# A nanobody interface with a bacterial helix-turn-helix protein

The starting design was a 118-residue nanobody, modelled against a helix-turn-helix domain-containing protein from Alphaproteobacteria (possibly just one domain of it). All structures and binding effects described here were computed, and none was measured. Residues are numbered sequentially along each chain, without an antibody scheme.

Target: MDGAVARAVKLINDGALDAESVVSLAMRLGISSRHLARLFERYVGATPRQLAKTLRVQRAKRLLDAGGRTMTDIAFQAGFGSLRRFNAAFAEFYGRAPSSLRAKKNRG

Starting nanobody: QVQLQESGGGLVQAGGSLRLSCAASGTTDSITNMGWYRQAPGKERELVAGISRSGSTMYADSVKSRFTISRDNAKNTVYLQMNSLKPEDTAVYYCAATLIGRPGVLYWGQGTQVTVSS

Predicted structure:
Amino acid sequence: MDGAVARAVKLINDGALDAESVVSLAMRLGISSRHLARLFERYVGATPRQLAKTLRVQRAKRLLDAGGRTMTDIAFQAGFGSLRRFNAAFAEFYGRAPSSLRAKKNRG
Amino acid sequence: QVQLQESGGGLVQAGGSLRLSCAASGTTDSITNMGWYRQAPGKERELVAGISRSGSTMYADSVKSRFTISRDNAKNTVYLQMNSLKPEDTAVYYCAATLIGRPGVLYWGQGTQVTVSS
């Protein structure tokens, strides 16, 4: 099921789930949200929402590495809806708080 | 393209209040987060407040409990209610947005001056 999954992954990578629900995304693809979930389990190994969260965390990591931004700014720019959600997702993915990865070292 | 137009800035005495508005036009269906940044003379632009499409909010520590961000998705407009203003809040305030299709990129308004006198 190459086409529907590939389109969904591209849309999620472009930030679709930053603004709309999985149900809405599935409707745009012409399938049920349950069917989309099964396709993601089979071909991606993660749910659509898990993929979106991972991508937001990766965007945030790049912003963190670039320096010069507060954690709230990073969360906002990366597409998180709140600082709390950003901190939780980041810690889940990296095992540490975002501030601890910035640590005491400066990055240029 | 998306255009962001701020209004509501001005001069106010310390302890006073102002309400900023930012109307978005153009391809507004793609907007995800909206928010406010500020830049004081000689300082870097910093996030003041942000709000997601679903209404979840984010605030800089320096403005927490004094400022309230809100959003009307039907009008594609974001508001910043600024209470208990301090001279340190003096800055140009910029509306900002993130868009579907360009994740991680900020889009900016022209800015509106807020001056808080003691």
């Amino acid at each position: 099921m190459d086409g529907a999954v590939a389109r969904a992954v591209k849309l999620i990578n472009d930030g679709a789930l930053d603004a709309e629900s999985v149900v809405s995304l599935a409707m745009r693809l012409g399938i049920s949200s349950r069917h989309l979930a099964r396709l993601f389990e089979r071909y991606v190994g993660a749910t659509p929402r898990q993929l979106a969260k991972t991508l937001r965390v990766q965007r945030a990591k790049r912003l963190l590495d670039a320096g010069g931004r507060t954690m709230t700014d990073i969360a906002f720019q990366a597409g998180f809806g709140s600082l709390r959600r950003f901190n939780a997702a980041f810690a889940e993915f990296y095992g540490r708080a975002p501030s601890s990865l910035r640590a005491k070292k400066n990055r240029g | 393209q998306v255009q962001l137009q701020e209004s509501g800035g001005g001069l106010v005495q310390a302890g006073g209040s102002l309400r900023l508005s930012c109307a978005a036009s153009g391809t507004t269906d793609s907007i995800t987060n909206m928010g406010w940044y500020r830049q004081a003379p000689g300082k870097e632009r910093e996030l003041v407040a942000g709000i997601s499409r679903s209404g979840s909010t984010m605030y800089a520590d320096s403005v927490k409990s004094r400022f309230t961000i809100s959003r009307d998705n039907a009008k594609n407009t974001v508001y910043l209610q600024m209470n208990s203003l301090k001279p340190e809040d003096t800055a140009v305030y910029y509306c900002a947005a993130t868009l579907i299709g360009r994740p991680g990129v900020l889009y900016w308004g022209q800015g509106t001056q807020v001056t808080v006198s003691s």

The nanobody gathered around F76, on a target helix. Its framework residues Y37 and L47, M58 of CDR2 and L106 of CDR3 all packed against this ring, and Y37 hydrogen-bonded to target D73. The tip of CDR3 lay along a second patch, target D14 to A19. Each step mutated the best design so far, called the parent.

## CDR1 and CDR2

Step 1 made M34→Y + M58→I. M34 had grazed target F76, while M58 packed against target T72, A75, F76, G81 and S82. Computed binding went down sharply. I58 retained only T72 and S82, and binder N33 lost its hydrogen bonds to the target backbone. Position 34 usually faces a nanobody's core, so tyrosine may have displaced CDR1.

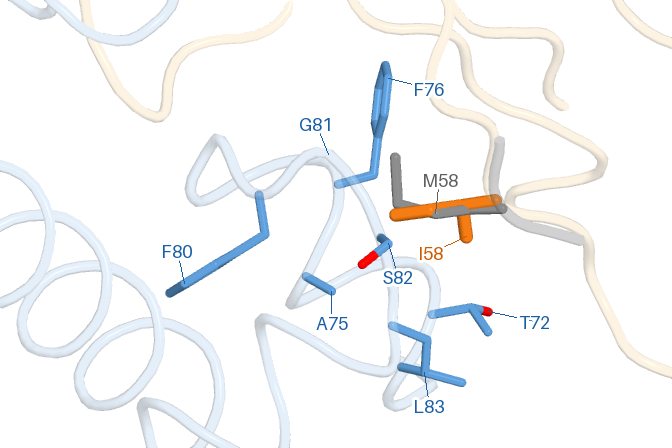
M58→I beside target T72, F76 and S82, with the old side chain gray, the new one orange and target residues blue. Throughout, dashed lines are the polar contacts of just the one model drawn; the description keeps to bonds found in a majority of the models.

Step 2 tried S52→N + M58→I, where S52 had rested on target G81. Predicted affinity was essentially unchanged, and the parent stayed. Both new residues kept their predecessors' contacts, suggesting that isoleucine fitted at 58 and that Y34 had been the earlier difficulty.

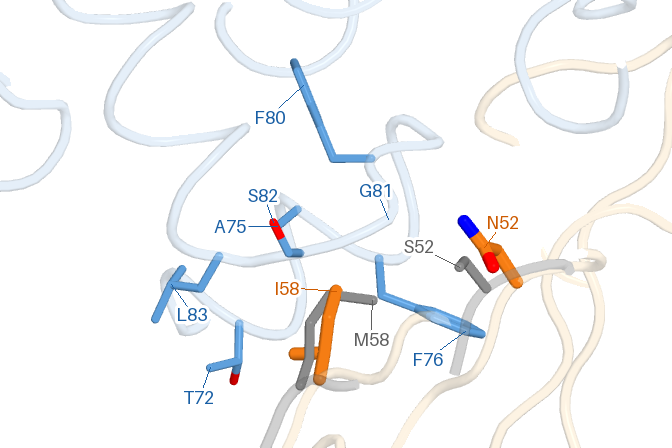
M58→I + S52→N near target F76, G81 and S82.

Step 3 combined N33→A + M58→I + V105→E. N33 had packed on target F76 and hydrogen-bonded to the backbone of F76 and F80, M58 filled the site described above, and V105 had no steady contact. The variant was predicted to bind better and became the parent. A33 still met F76, I58 covered methionine's site, and E105 brushed target Q77. The asparagine's bonds appeared dispensable, perhaps because they scarcely repaid the cost of burying a polar group, but no single mutation could be credited.

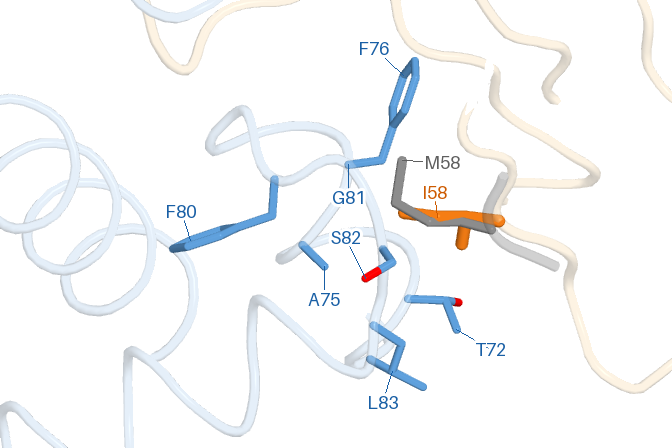
M58→I among target T72, A75, F76, G81 and S82.

In step 4, G35→D + R53→N replaced a glycine just touching target F76 and an arginine that packed on target A19 and bonded to its backbone. The variant underperformed badly in silico. No reliable binding mode emerged, possibly because aspartate forced a charge into the tight space beside the ring.

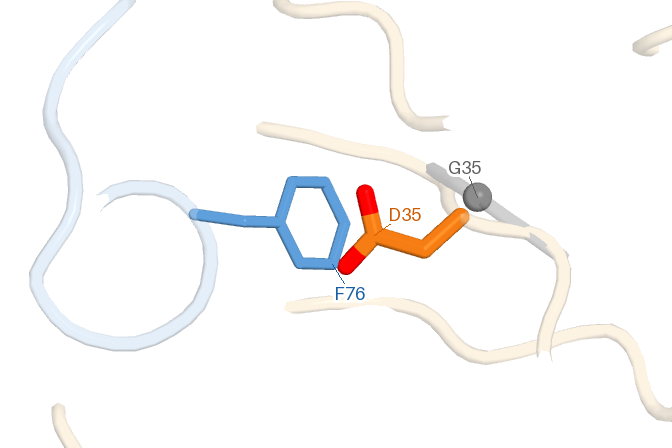
G35→D beside target F76, with the variant laid onto the parent's pose.

## The tip of CDR3

Step 5 introduced I31→T + P103→Y. I31 had skimmed target A19, and P103 packed against target D14 and R59. The modelled interface deteriorated greatly. T31 remained peripheral, while Y103 touched target G15, R59 and A78 and hydrogen-bonded to D18. However, binder I100 left target A16 and A19, and G104 lost its backbone bond to target Q77. Proline restricts backbone motion, so its removal may have loosened the loop.

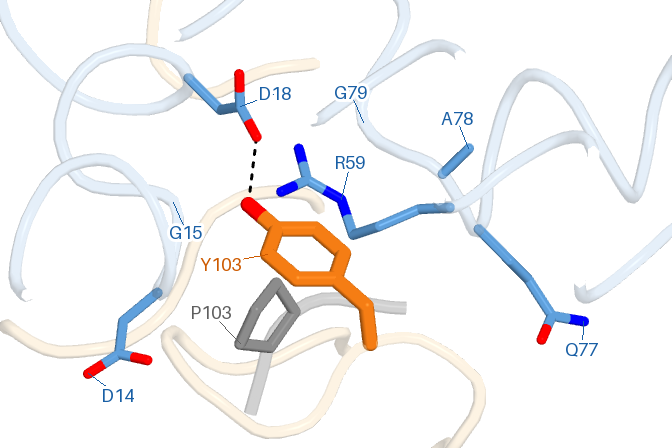
P103→Y among target G15, D18, R59 and A78.

Step 6, I100→Y + G104→I, altered a residue lying on target D14, A16 and A19 and the glycine bonded to target Q77. Predicted affinity was far lower. Y100 covered target D14, G15 and A16, whereas I104 met target R59 and L63 and no longer bonded to Q77. A branched side chain may have distorted the turn, although tyrosine could also have contributed.

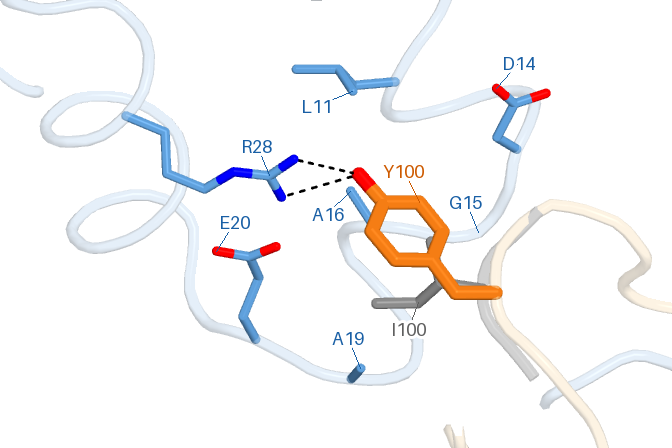
I100→Y near target D14, G15, A16 and A19.

Step 7 paired S52→N + I100→F. S52 by now only grazed target G81, and I100 still lay on target D14, A16 and A19. Computed binding went up, and both mutations were carried forward. N52 stayed marginal, but F100 spread across target L11, D14, G15 and A16. A broad nonpolar ring suits a surface of small residues edged by leucine, making F100 the likelier cause, though it was never tested alone.

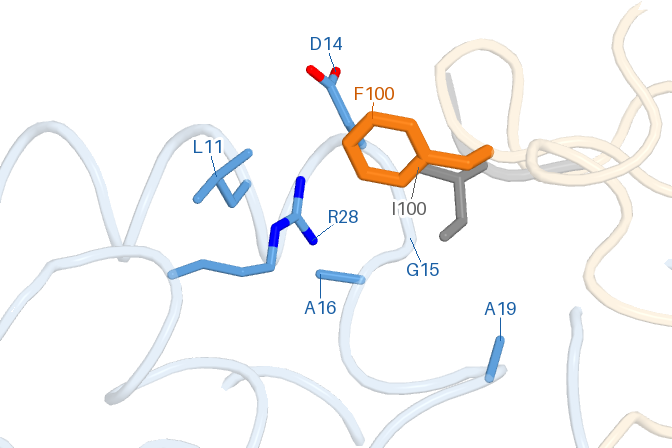
I100→F against target L11, D14, G15 and A16.

## The site around position 58

Step 8 made N52→S + I58→D, changing the marginal neighbour of target G81 and the isoleucine seated between target T72, F76 and S82. The design was predicted to bind much worse and found no convincing pose. Serine had served at 52 before, so the probable cause was a carboxylate in a largely nonpolar site near target D73.

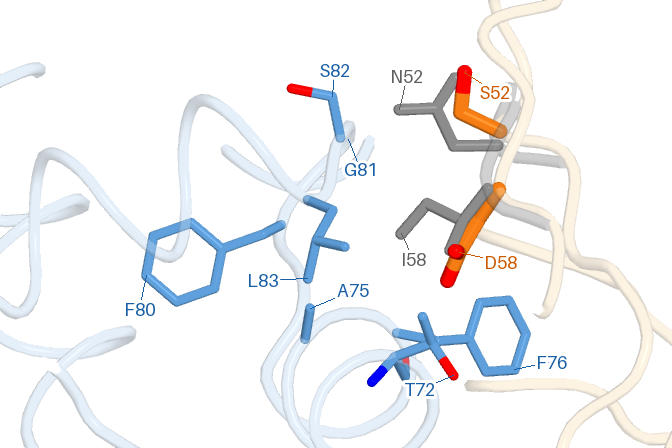
I58→D + N52→S near target T72, F76 and G81, with the variant laid onto the parent's pose.

Step 9 tested R53→Y + I58→L + G101→A. R53 had packed on target A19, I58 occupied its usual site, and G101 shared a backbone hydrogen bond with target D14. This variant underperformed the parent in silico. Y53 extended to target D18 and E20, L58 exchanged target A75 for L83, and A101 kept the bond while packing on D14. These contacts did not explain the decline.

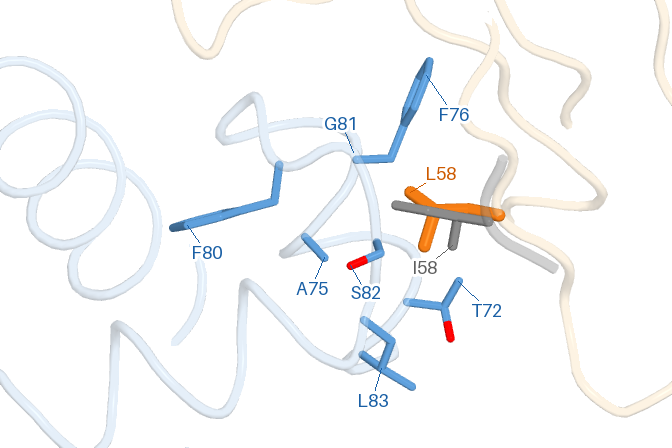
I58→L among target A75, F76 and L83.

## The CDR3 turn between target D14 and Q77

Step 10 comprised F100→M + R102→K + P103→R. F100 had reached target L11, R102 brushed target D14, and P103 lay on target D14 and R59. Predicted affinity was lower. M100 fell short of L11 and K102 made no steady contact. R103 formed a salt bridge with target D18 but approached the like-charged R59, and binder G104 lost its bond to target Q77. Those costs plausibly outweighed the new ion pair.

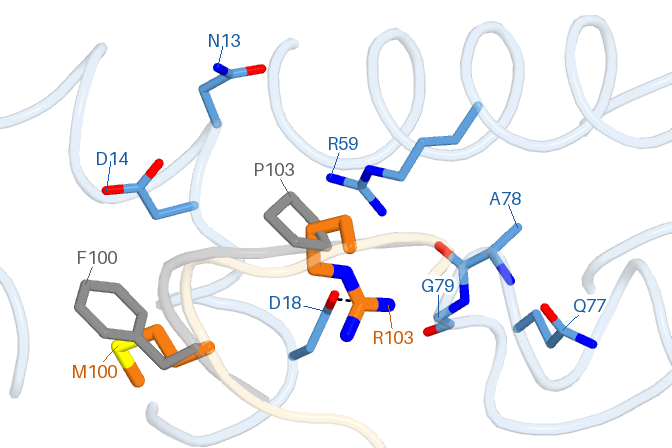
P103→R + F100→M near target D14, D18 and R59.

In step 11, G101→N + P103→H changed the residues on either side of R102, both in contact with target D14. The modelled interface deteriorated markedly. Both replacements hydrogen-bonded to the D14 backbone, yet binder F100 lost target L11, and I58 traded target A75 and G81 for L83. Reshaping the turn seemed to have shifted the whole nanobody.

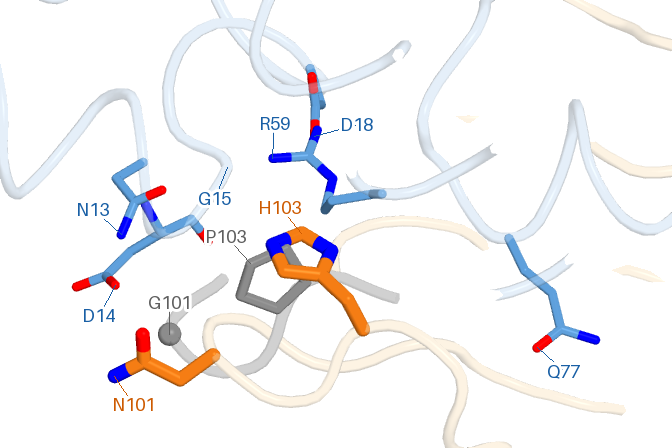
P103→H + G101→N near target D14 and R59.

Step 12 applied P103→N + G104→N + L106→M. P103 had met target D14 and R59, G104 bonded to target Q77, and L106 packed on target F76 and Q77. Computed binding fell steeply. N103 had no steady partner, N104 lay on R59 without the Q77 bond, and M106 kept only Q77. The loop had probably lost both its shape and its hold on F76.

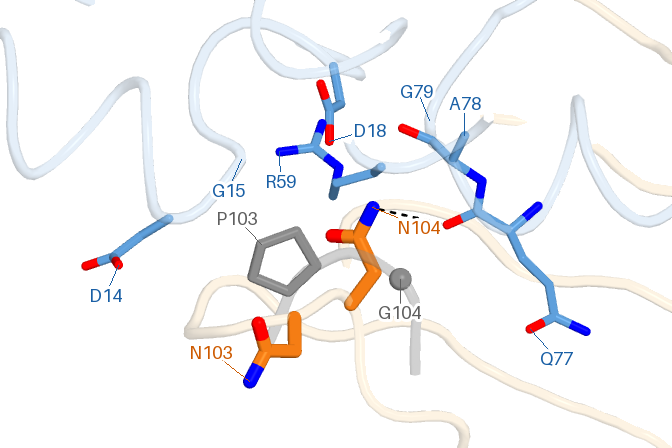
P103→N + G104→N near target D14, R59 and Q77.

## The surroundings of target F76 and A19

Step 13, I58→L + L106→S, changed two residues that packed on target F76. The variant was predicted to bind far worse. L58 gave up target T72 and A75 while reaching L83, and S106 only skimmed F76 and Q77. A new hydrogen bond from binder Y37 to target Q77 apparently could not offset the thinner nonpolar cover.

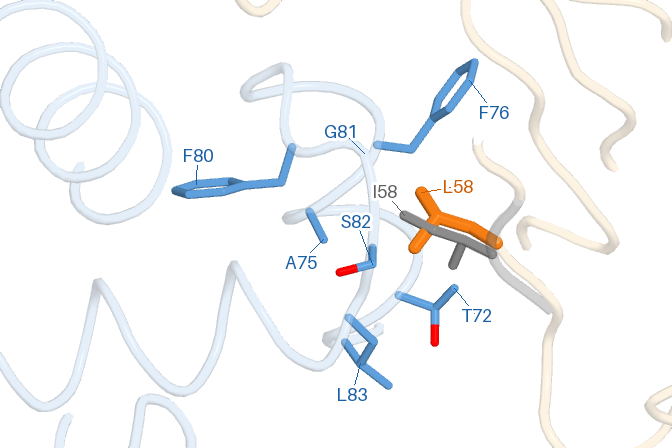
I58→L near target T72, A75, F76 and L83.

Step 14 introduced T32→L + G104→A, where T32 had rested on target A19 and G104 bonded to target Q77. Predicted affinity dropped substantially. L32 moved to target G79, A104 lost the bond, and binder L106 left target F76. Even a methyl group may have been too much at 104, though the leucine's share was unknown.

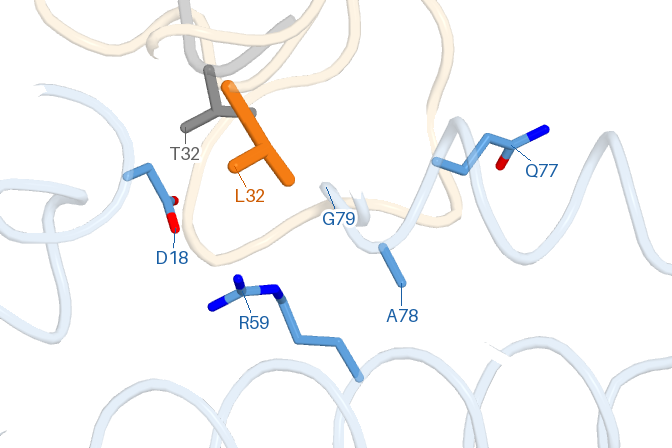
T32→L near target D18 and G79, with the parent laid onto the new pose.

Step 15 combined M34→I + P103→D + L106→I. M34 had grazed target F76, L106 packed on it, and P103 adjoined target D14 and R59. The variant underperformed severely in silico, with no dependable pose. Repulsion between D103 and the target's D14 was one possible cause.

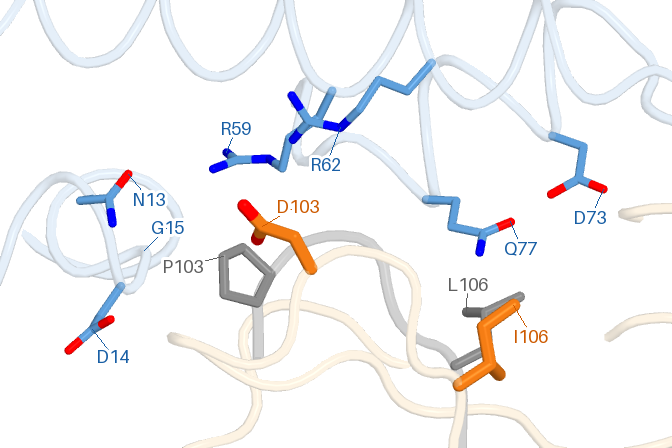
P103→D + L106→I near target D14, R59 and Q77, with the variant laid onto the parent's pose.

In step 16, I58→N + F100→I + P103→Y replaced residues packing on target F76, L11 and R59, respectively. Computed binding went down a long way. N58 bonded to the backbone of target L83 but abandoned F76, and I100 touched only target D14. Y103 again bonded to target D18 while G104 lost Q77. New hydrogen bonds seemed a poor exchange for packing at both patches.

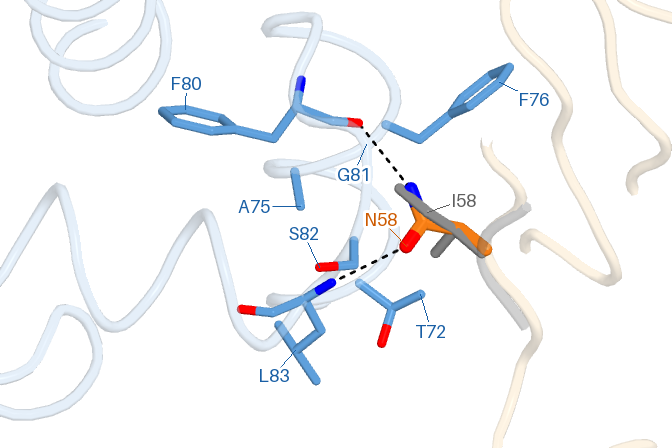
I58→N among target F76, S82 and L83.

Step 17 made T32→M + G35→M + G101→Y, enlarging small residues beside target A19, F76 and D14, respectively. The design was predicted to bind much worse. It could not be placed with confidence, and crowding at any of these sites might have been responsible.

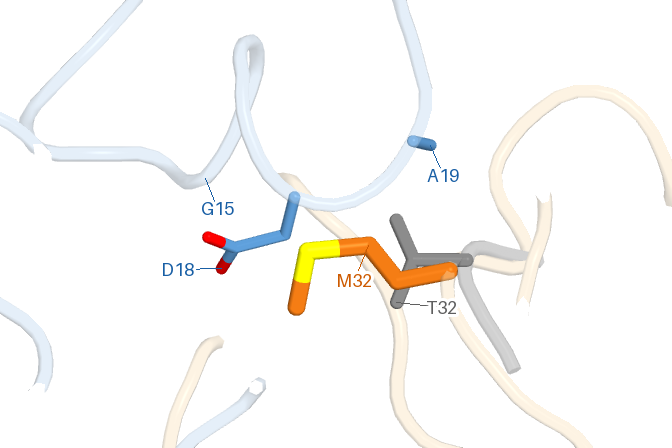
T32→M near target D18 and A19, with the variant laid onto the parent's pose.

Step 18 tried R53→Y + G101→R, at the contact with target A19 and the backbone bond to target D14. Predicted affinity was much lower, and no clear pose was found. Y53 had been compatible with a pose in step 9, which cast suspicion on the bulky R101.

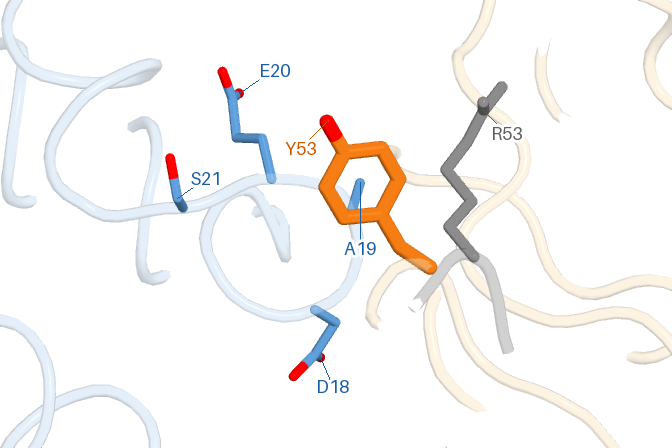
R53→Y near target D18, A19 and E20.

Step 19 paired I58→K + T98→Y. I58 had packed between target T72, F76 and S82, and T98 lightly touched target F76 and Q77. Computed binding fell heavily, leaving no trustworthy pose. Burying lysine's charge or wedging tyrosine beside F76 could each have accounted for this.

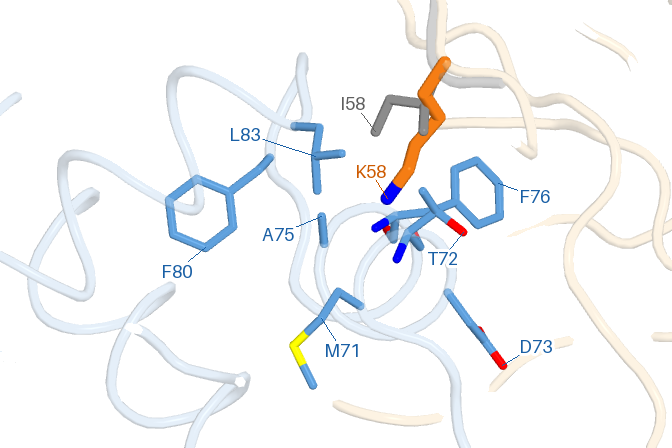
I58→K near target T72, D73 and F76, with the variant laid onto the parent's pose.

## What the target asks of a binder

The best design came from step 7 and carried N33→A + S52→N + M58→I + I100→F + V105→E. Its interface was modelled with confidence, and it was predicted to bind far better than the start.

Final nanobody: QVQLQESGGGLVQAGGSLRLSCAASGTTDSITAMGWYRQAPGKERELVAGINRSGSTIYADSVKSRFTISRDNAKNTVYLQMNSLKPEDTAVYYCAATLFGRPGELYWGQGTQVTVSS

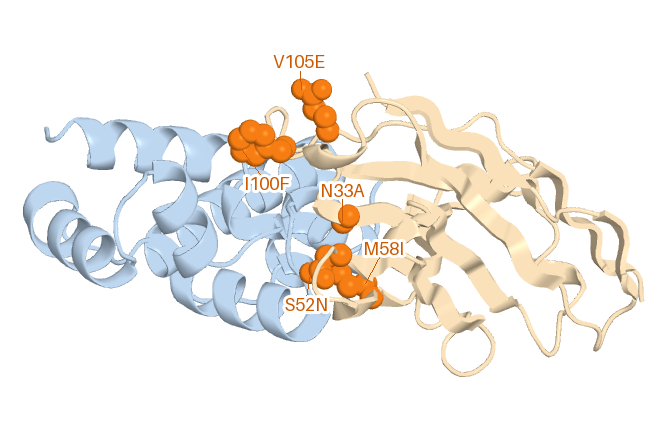
The whole final complex, with the target pale blue, the nanobody pale orange and side chains that differ from the start as orange spheres.

The predictions favored nonpolar cover around target F76, supplied by binder A33, isoleucine or methionine at 58, and L106. Binder Y37 and L47 completed this patch, with Y37 bonding to target D73, but neither was varied. At target L11 and D14 to A16, the favored design placed phenylalanine at binder position 100. The following turn did best with G101, P103 and G104, the glycines making backbone hydrogen bonds to target D14 and Q77.

Since mutations always came in groups, the cautions are inferences. The predictions disfavored charged or polar residues at binder position 58, replacements of M34 or L106, side chains at G35, G101 or G104, and loss of P103. Extra hydrogen bonds or a salt bridge never rescued predicted affinity when the nonpolar packing or the CDR3 turn had been disturbed.